A lysine flanked by a glutamate and a pair of leucines marks the strand at one side of this binding site, with helices and loops making up the rest. The target is a LytTR family transcriptional regulator from Bacteroidota, possibly just one domain of it, and its partner is a 68-residue minibinder. None of these binders has been made or assayed, so all structures and binding effects are predictions.

Target sequence: MEESPNNTLKPIVLKTSVGFIFYDYIEVIMCCADGNNTIVFTTLKESSVKILHRISYIEKKYQNEKFLRCHKSYMINLVYLEKLLVKTHQAQLKGGYTVPLSNDCWRKLRNLTETSI

Starting binder: QEEITLVELLMRAAEKASKSGNPDAQRFFELMMELAASADNPEEIERSISEEEREFFQTVLHELIVSQ

Folding the sequences together gives this model.
Amino acid sequence: MEESPNNTLKPIVLKTSVGFIFYDYIEVIMCCADGNNTIVFTTLKESSVKILHRISYIEKKYQNEKFLRCHKSYMINLVYLEKLLVKTHQAQLKGGYTVPLSNDCWRKLRNLTETSI
Amino acid sequence: QEEITLVELLMRAAEKASKSGNPDAQRFFELMMELAASADNPEEIERSISEEEREFFQTVLHELIVSQ
Repeated sequence: MEESPNNTLKPIVLKTSVGFIFYDYIEVIMCCADGNNTIVFTTLKESSVKILHRISYIEKKYQNEKFLRCHKSYMINLVYLEKLLVKTHQAQLKGGYTVPLSNDCWRKLRNLTETSI
Repeated sequence: QEEITLVELLMRAAEKASKSGNPDAQRFFELMMELAASADNPEEIERSISEEEREFFQTVLHELIVSQ
């Protein structure tokens, strides 16, 4: 009994130059700041879309969707994390994306990965 | 070490989380230990993680990061 009663009501609603676009959090890989706008990268055929909001606006509006603001210019979905690059403090995501991690974000991730007593 | 893979990150986070007393963190640790026990190498662990498990791991990992 596969049921998708709310597929047409995906919880993420974002403004584009031609209207609104709808996503589930699982469809969004990451967001990148682009001036006053945001580029949203997804698993869908239209793999990137320009959103007419600042990244901070999207972060605040969808704070319950559990995206990680890993850098002032980037927000990522950890479901797509593949590896951390130690020398450069970067995250590599599924889809070929490499994003920087702020010093604060790197420290928090490092705290989880350090051997502790 | 040049890279920390997702599996290594999850294993280390699970070990640390097991000390926190958080029930979701405890379930996270138990699941990771079960996956690790059934696998011959890290790549096998990564392939065996279901979409549902990956979403759960993401949720707990997110909590562990932002709670700091």

The binder's N-terminal segment runs along the target's Glu82 to Val86. Its first helix meets the target's Asn111, Leu112 and Thr113, while its fourth lies across Lys66, Leu68, Leu78, Val79 and Leu109. Each trial is compared with the incumbent, the best design up to that point. Substitutions are always in the binder.

Trial 1, Asn22Glu, ranks about level with the incumbent and is not kept. Neither side chain makes a steady target contact from this loop, so the added charge has no evident partner.

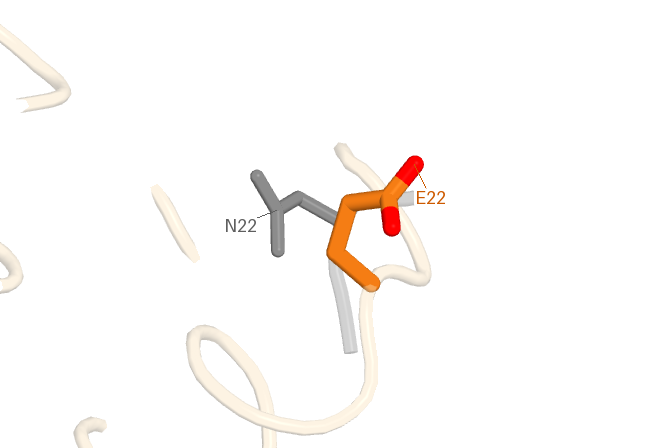
Asn22Glu, with the old side chain in gray and the new one in orange; target residues, blue in these close-ups, are too distant to appear. Only one of the repeated predictions is pictured each time, with dashes for its possible hydrogen bonds; some don't hold up in repeat predictions, and the text doesn't count them.

Trial 2 combines Glu2Tyr, Leu9Glu and Lys16Tyr, and scores far below the incumbent. Originally, Glu2 shares a backbone hydrogen bond with the target's Val86, Leu9 grazes a mostly hydrophobic patch, and Lys16 rests on Leu112 and bonds to the backbone of Asn111. The variant cannot be placed reliably on the target. A carboxylate facing the target's Leu81, Leu84 and Leu109 is a plausible cause, but the three effects cannot be separated.

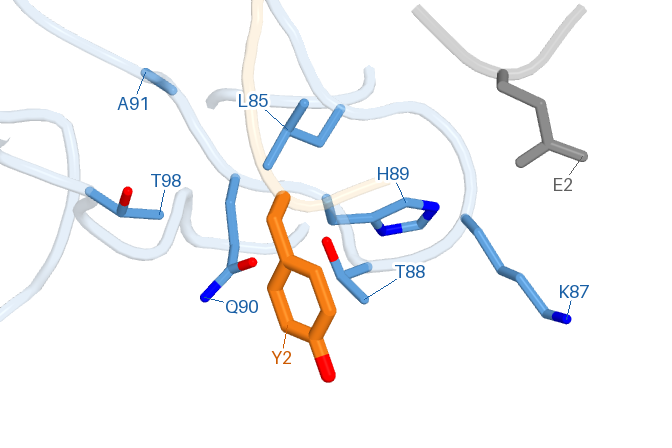
Glu2Tyr, with the variant laid onto the earlier pose near target residues including Leu85, Lys87 and His89.

With Glu15Lys in trial 3, the ranking is essentially unchanged, and the incumbent stays. This first-helix position has no lasting contact with the target under either charge, which probably explains the indifference.

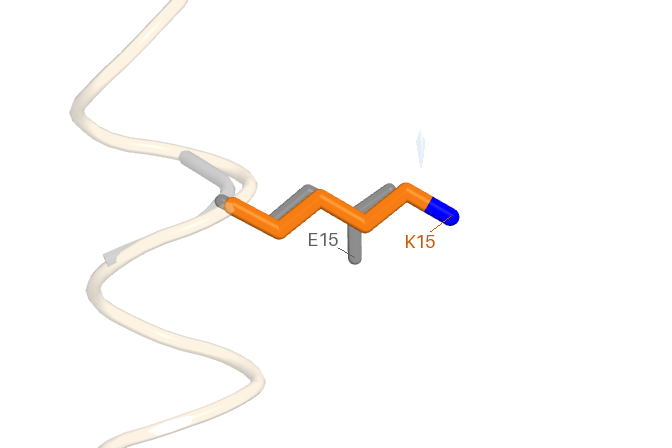
Glu15Lys, with no target residue close enough to draw.

Trial 4 brings Glu2Val, Leu6Tyr and Gln68His, and the modelled interaction gets weaker. Val2 and Tyr6 preserve the backbone bonds to the target's Val86 and Glu82, and the tyrosine adds packing against Leu81. His68, however, only brushes the target's Lys108 and Asn111, both of which the glutamine hydrogen-bonds. Binder residues Glu3, Arg12 and Ala13 also give up contacts, so the loosened tail is just one possible explanation.

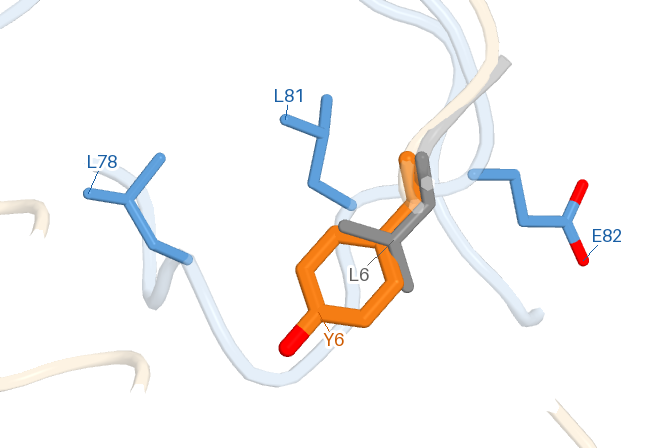
Leu6Tyr beside the target's Leu78, Leu81 and Glu82.

Glu3Arg, in trial 5, is expected to reduce affinity sharply. The glutamate on the binder's short strand lies against the target's Lys83 and Leu85 and forms a salt bridge with the lysine. Arginine keeps the Leu85 contact but puts a positive charge beside Lys83, presumably turning attraction into repulsion.

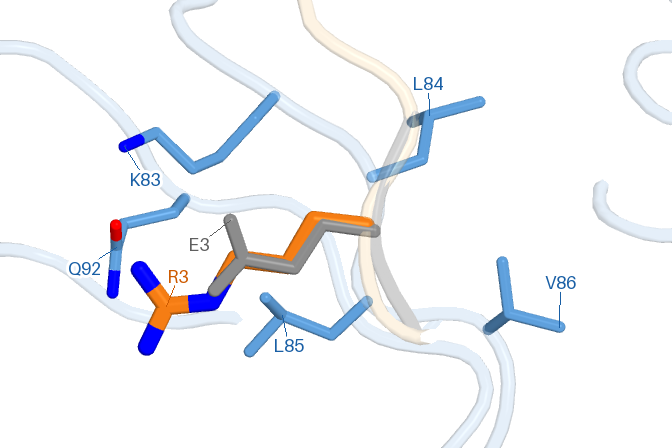
Glu3Arg with the target's Lys83 to Val86 and Gln92.

Trial 6, Leu61Val, ranks far lower than the incumbent. Leucine reaches from the fourth helix to the target's Leu78, whereas the shorter valine scarcely meets Leu78 or Leu112. The binder's Ala13 also loses its packing against Leu112. Valine probably underfills this hydrophobic space, and its beta-branching is less suited to a helix.

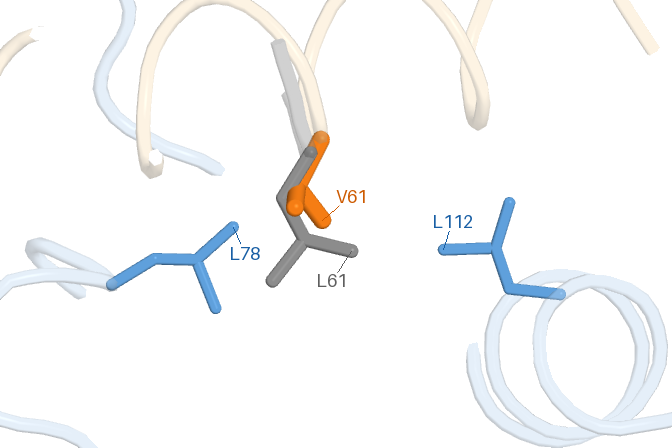
Leu61Val near the target's Leu78 and Leu112.

In trial 7, Glu3Trp is inferior by the score. The indole still lies against the target's Lys83 and Leu85, but cannot form the salt bridge, and the binder's Ala13 slips off Leu112. Since a neutral replacement also loses ground, the acid itself appears to contribute something that packing does not replace.

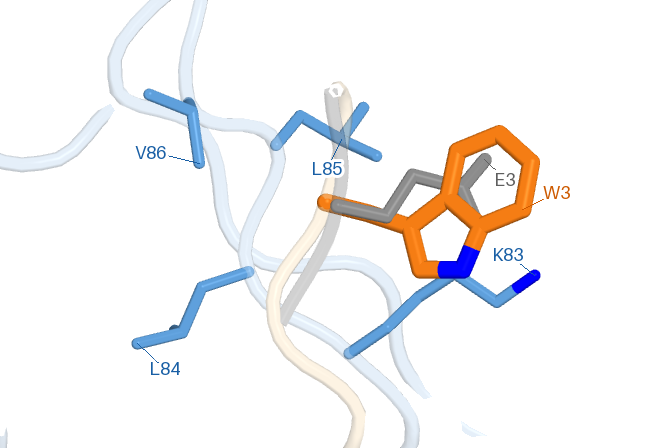
Glu3Trp alongside the target's Lys83, Leu84, Leu85 and Val86.

Trial 8 joins Ala13Thr, Glu55Asp and Gln58Leu, and scores above the incumbent, so all three are carried forward. Thr13 has only a glancing contact with the target's Leu112, less than alanine had. In the fourth helix, Asp55 exchanges packing on the target's Ile26 for a salt bridge to Lys66. Leu58 gives up the glutamine's hydrogen bond to the Lys66 backbone and packs against that lysine as well as Leu78 and Val79.

The neighbours adjust too. The binder's His62 gains contact with Leu78 as Leu61 loses it, and Arg54 bonds to the Val79 backbone while approaching the like-charged Lys94. An acid for the lysine's charge and a leucine for the surrounding hydrocarbon make chemical sense, though no single substitution can be credited.

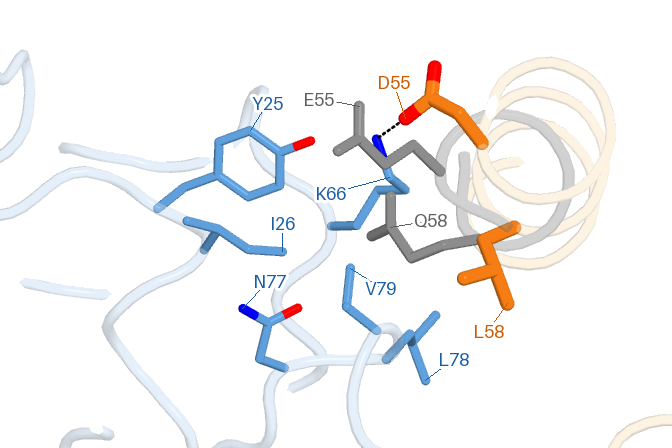
Gln58Leu and Glu55Asp among target residues including Ile26, Lys66, Leu78 and Val79.

Trial 9 puts Glu3Arg into the new incumbent, and it ranks lower. Here arginine packs against the target's Lys83 and Leu85 without a close approach of like charges. The salt bridge is still gone, and that loss is the common thread among the replacements at this position.

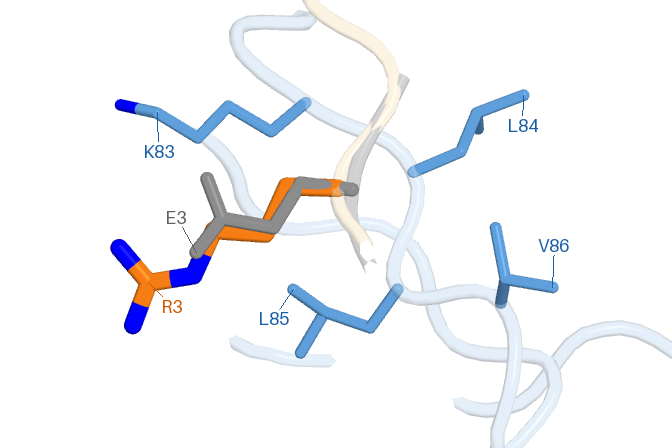
Glu3Arg next to the target's Lys83 to Val86.

Thr13Trp, Asp55Glu and Gln68Asp make up trial 10, and the modelled interaction gets much weaker. Trp13 makes little more than passing contact with the target's Leu112, and Glu55 retains the bridge to Lys66. Asp68 lets go of the target entirely, although the binder's Ile65 picks up a backbone bond to Lys108. The binder's Lys16 also comes off Leu112. The detached tail and the bulky tryptophan are both suspects.

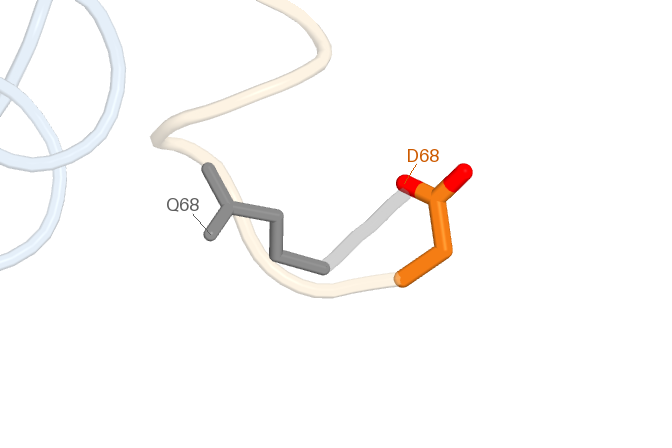
Gln68Asp, with the old binder laid onto the new pose and no target residue near enough to draw.

Trial 11 makes Gln68His alone, which scores below the incumbent. The terminal glutamine rests against the target's Lys108, bonds to its backbone and also hydrogen-bonds to Asn111. Histidine retains only a backbone hydrogen bond with Lys108, and farther away the binder's Arg54 loses its bond to Val79. A flexible amide seems to fit this spot better than the ring does.

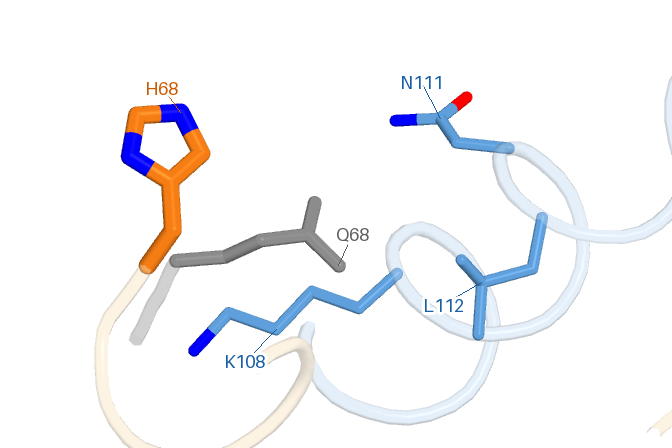
Gln68His with the target's Lys108, Asn111 and Leu112.

Leu6Pro, in trial 12, is expected to reduce affinity. Leu6, at the start of the first helix, makes a backbone hydrogen bond with the target's Glu82. Proline has no amide hydrogen to donate and merely rests against that residue. The missing bond is the likely cost, which a new contact between the binder's Ile65 and the target's Leu112 does not offset.

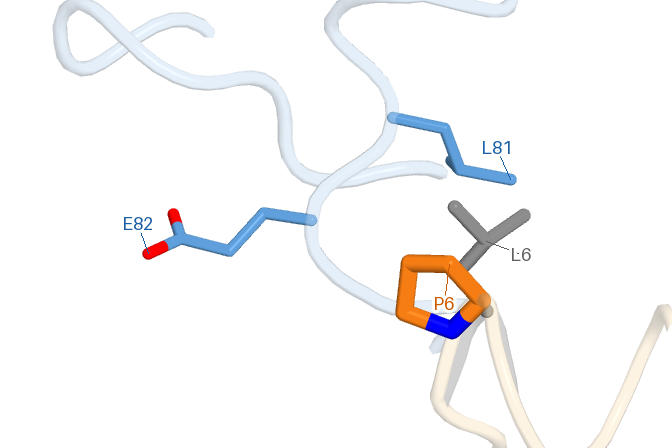
Leu6Pro beside the target's Leu81 and Glu82.

Trial 13, Leu61Glu, is far inferior by the score. In this incumbent Leu61 only skims the target's Leu112, yet the glutamate variant yields no trustworthy binding pose. A charge in hydrophobic surroundings could disrupt the interface or the binder's own packing. Together with the valine result, this suggests that both size and nonpolar character matter here.

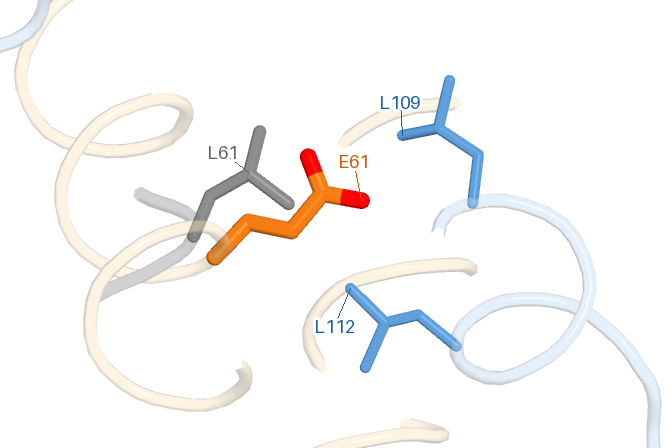
Leu61Glu, with the variant laid onto the earlier pose near the target's Leu109 and Leu112.

Trial 14 combines Thr13Ala, Arg54Met and His62Val, and scores about the same as the incumbent, which is retained. Ala13 stays marginal against the target's Leu112. Met54 drops both the bond to Val79 and the unfavorable proximity to Lys94. Val62 keeps the packing on Lys66 and Leu78 but loses the histidine's bonds to the Glu65 and Phe67 backbone. Meanwhile, the binder's Leu9 and Leu61 settle against Leu109 and Leu78, respectively, so gains and losses may cancel.

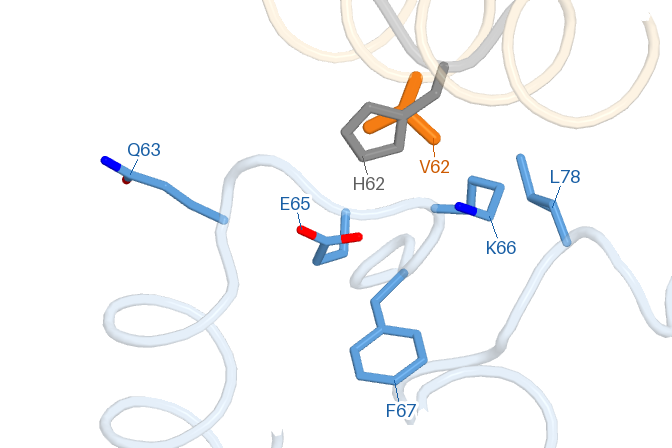
His62Val among the target's Gln63, Glu65, Lys66, Phe67 and Leu78.

Glu2Arg, in trial 15, leaves the modelled interaction about as strong as before and is not adopted. The backbone bond to the target's Val86 survives, although arginine comes near the positive Lys87. Unlike its neighbour at position 3, this loop residue seems to work mainly through its backbone.

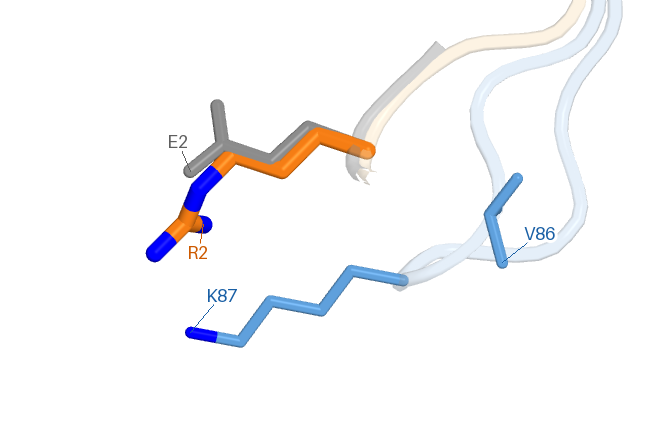
Glu2Arg near the target's Val86 and Lys87.

Trial 16, Leu9Phe, ranks alongside the incumbent without displacing it. Where leucine only brushes the surface, phenylalanine packs against the target's Leu84, Leu109, Thr113 and Ile117. The binder's Ile4 and Lys16 gain contacts as well. The ring is evidently accommodated, but the contacts do not explain why it brings no advantage.

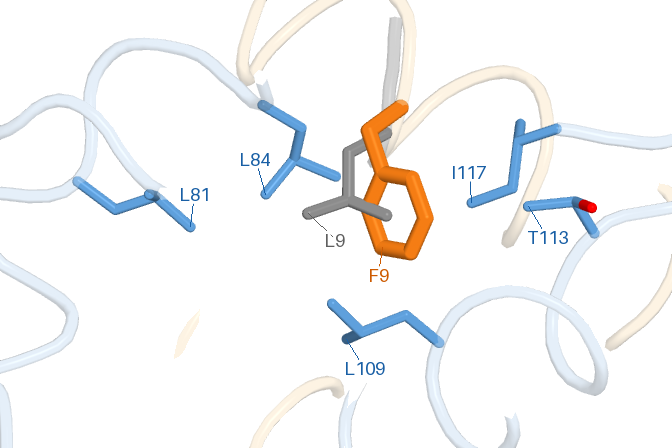
Leu9Phe with the target's Leu81, Leu84, Leu109, Thr113 and Ile117.

In trial 17, Glu2Ala makes no appreciable difference to the score, so glutamate stays. Alanine holds the same backbone bond to the target's Val86, supporting the idea that the side chain contributes little here.

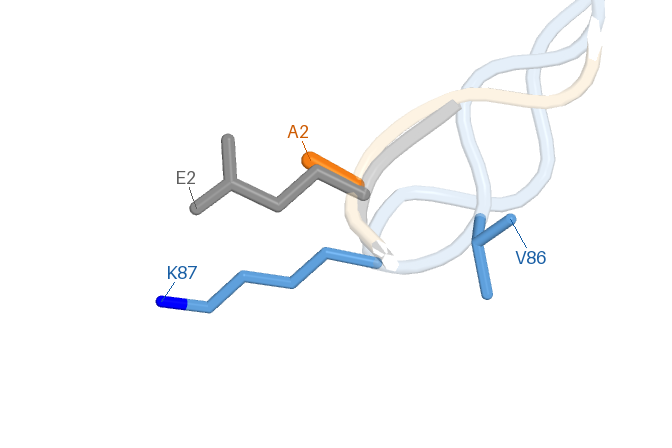
Glu2Ala beside the target's Val86 and Lys87.

Trial 18, Gly21Pro, scores above the incumbent and is kept. Neither residue has a steady target contact from this loop, and the binder's Lys16 actually loses its bond to the target's Asn111 backbone. The contacts therefore do not account for the gain. Proline may stiffen the loop, but that is conjecture.

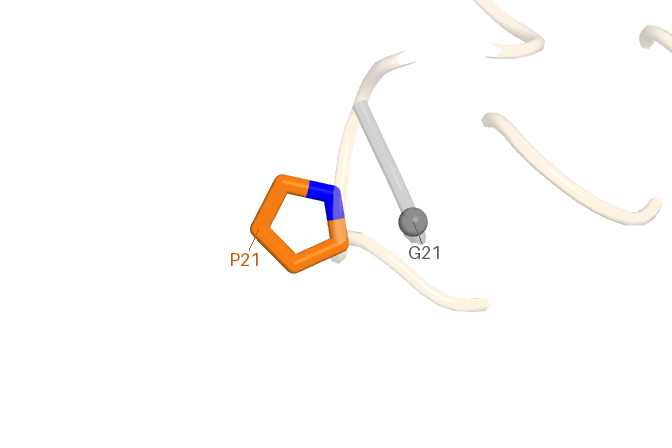
Gly21Pro, with no target residue within drawing range.

This design is the best overall. It carries Ala13Thr, Gly21Pro, Glu55Asp and Gln58Leu, ranks higher than the starting binder, and has a confidently predicted interface.

Final binder: QEEITLVELLMRTAEKASKSPNPDAQRFFELMMELAASADNPEEIERSISEEERDFFLTVLHELIVSQ

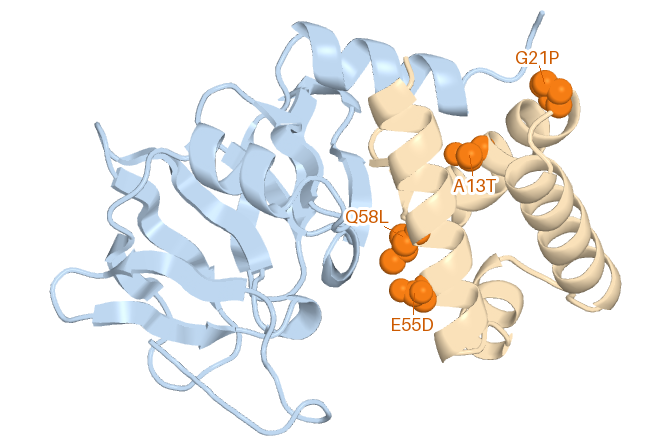
The final complex, with the target in pale blue, the binder in pale orange and the side chains that differ from the start as orange spheres.

For this target, the predictions favor a binder that pairs its backbone at positions 2, 4 and 6 with the target's Val86, Leu84 and Glu82. Position 3 is best as glutamate, facing Lys83, and both arginine and tryptophan rank lower there. Position 2 accepts alanine or arginine, while position 6 should keep its backbone amide hydrogen, which argues against proline.

Along the fourth helix, the favored arrangement has an acid at 55 for the target's Lys66 and a leucine at 58 against Leu78 and Val79, though these were selected together. Position 61 calls for leucine, with valine and glutamate both heavily penalized. The binder's His62, Leu64 and Ile65 cover more of the target's leucine-rich surface, the last two without having been varied. At the tail, the predictions prefer glutamine at 68 for the target's Lys108 and Asn111, with histidine inferior and aspartate seen only in a much lower-ranked combination. Position 9 accepts leucine or phenylalanine, and a charge there looks risky. Away from the interface, proline is favored over glycine at 21.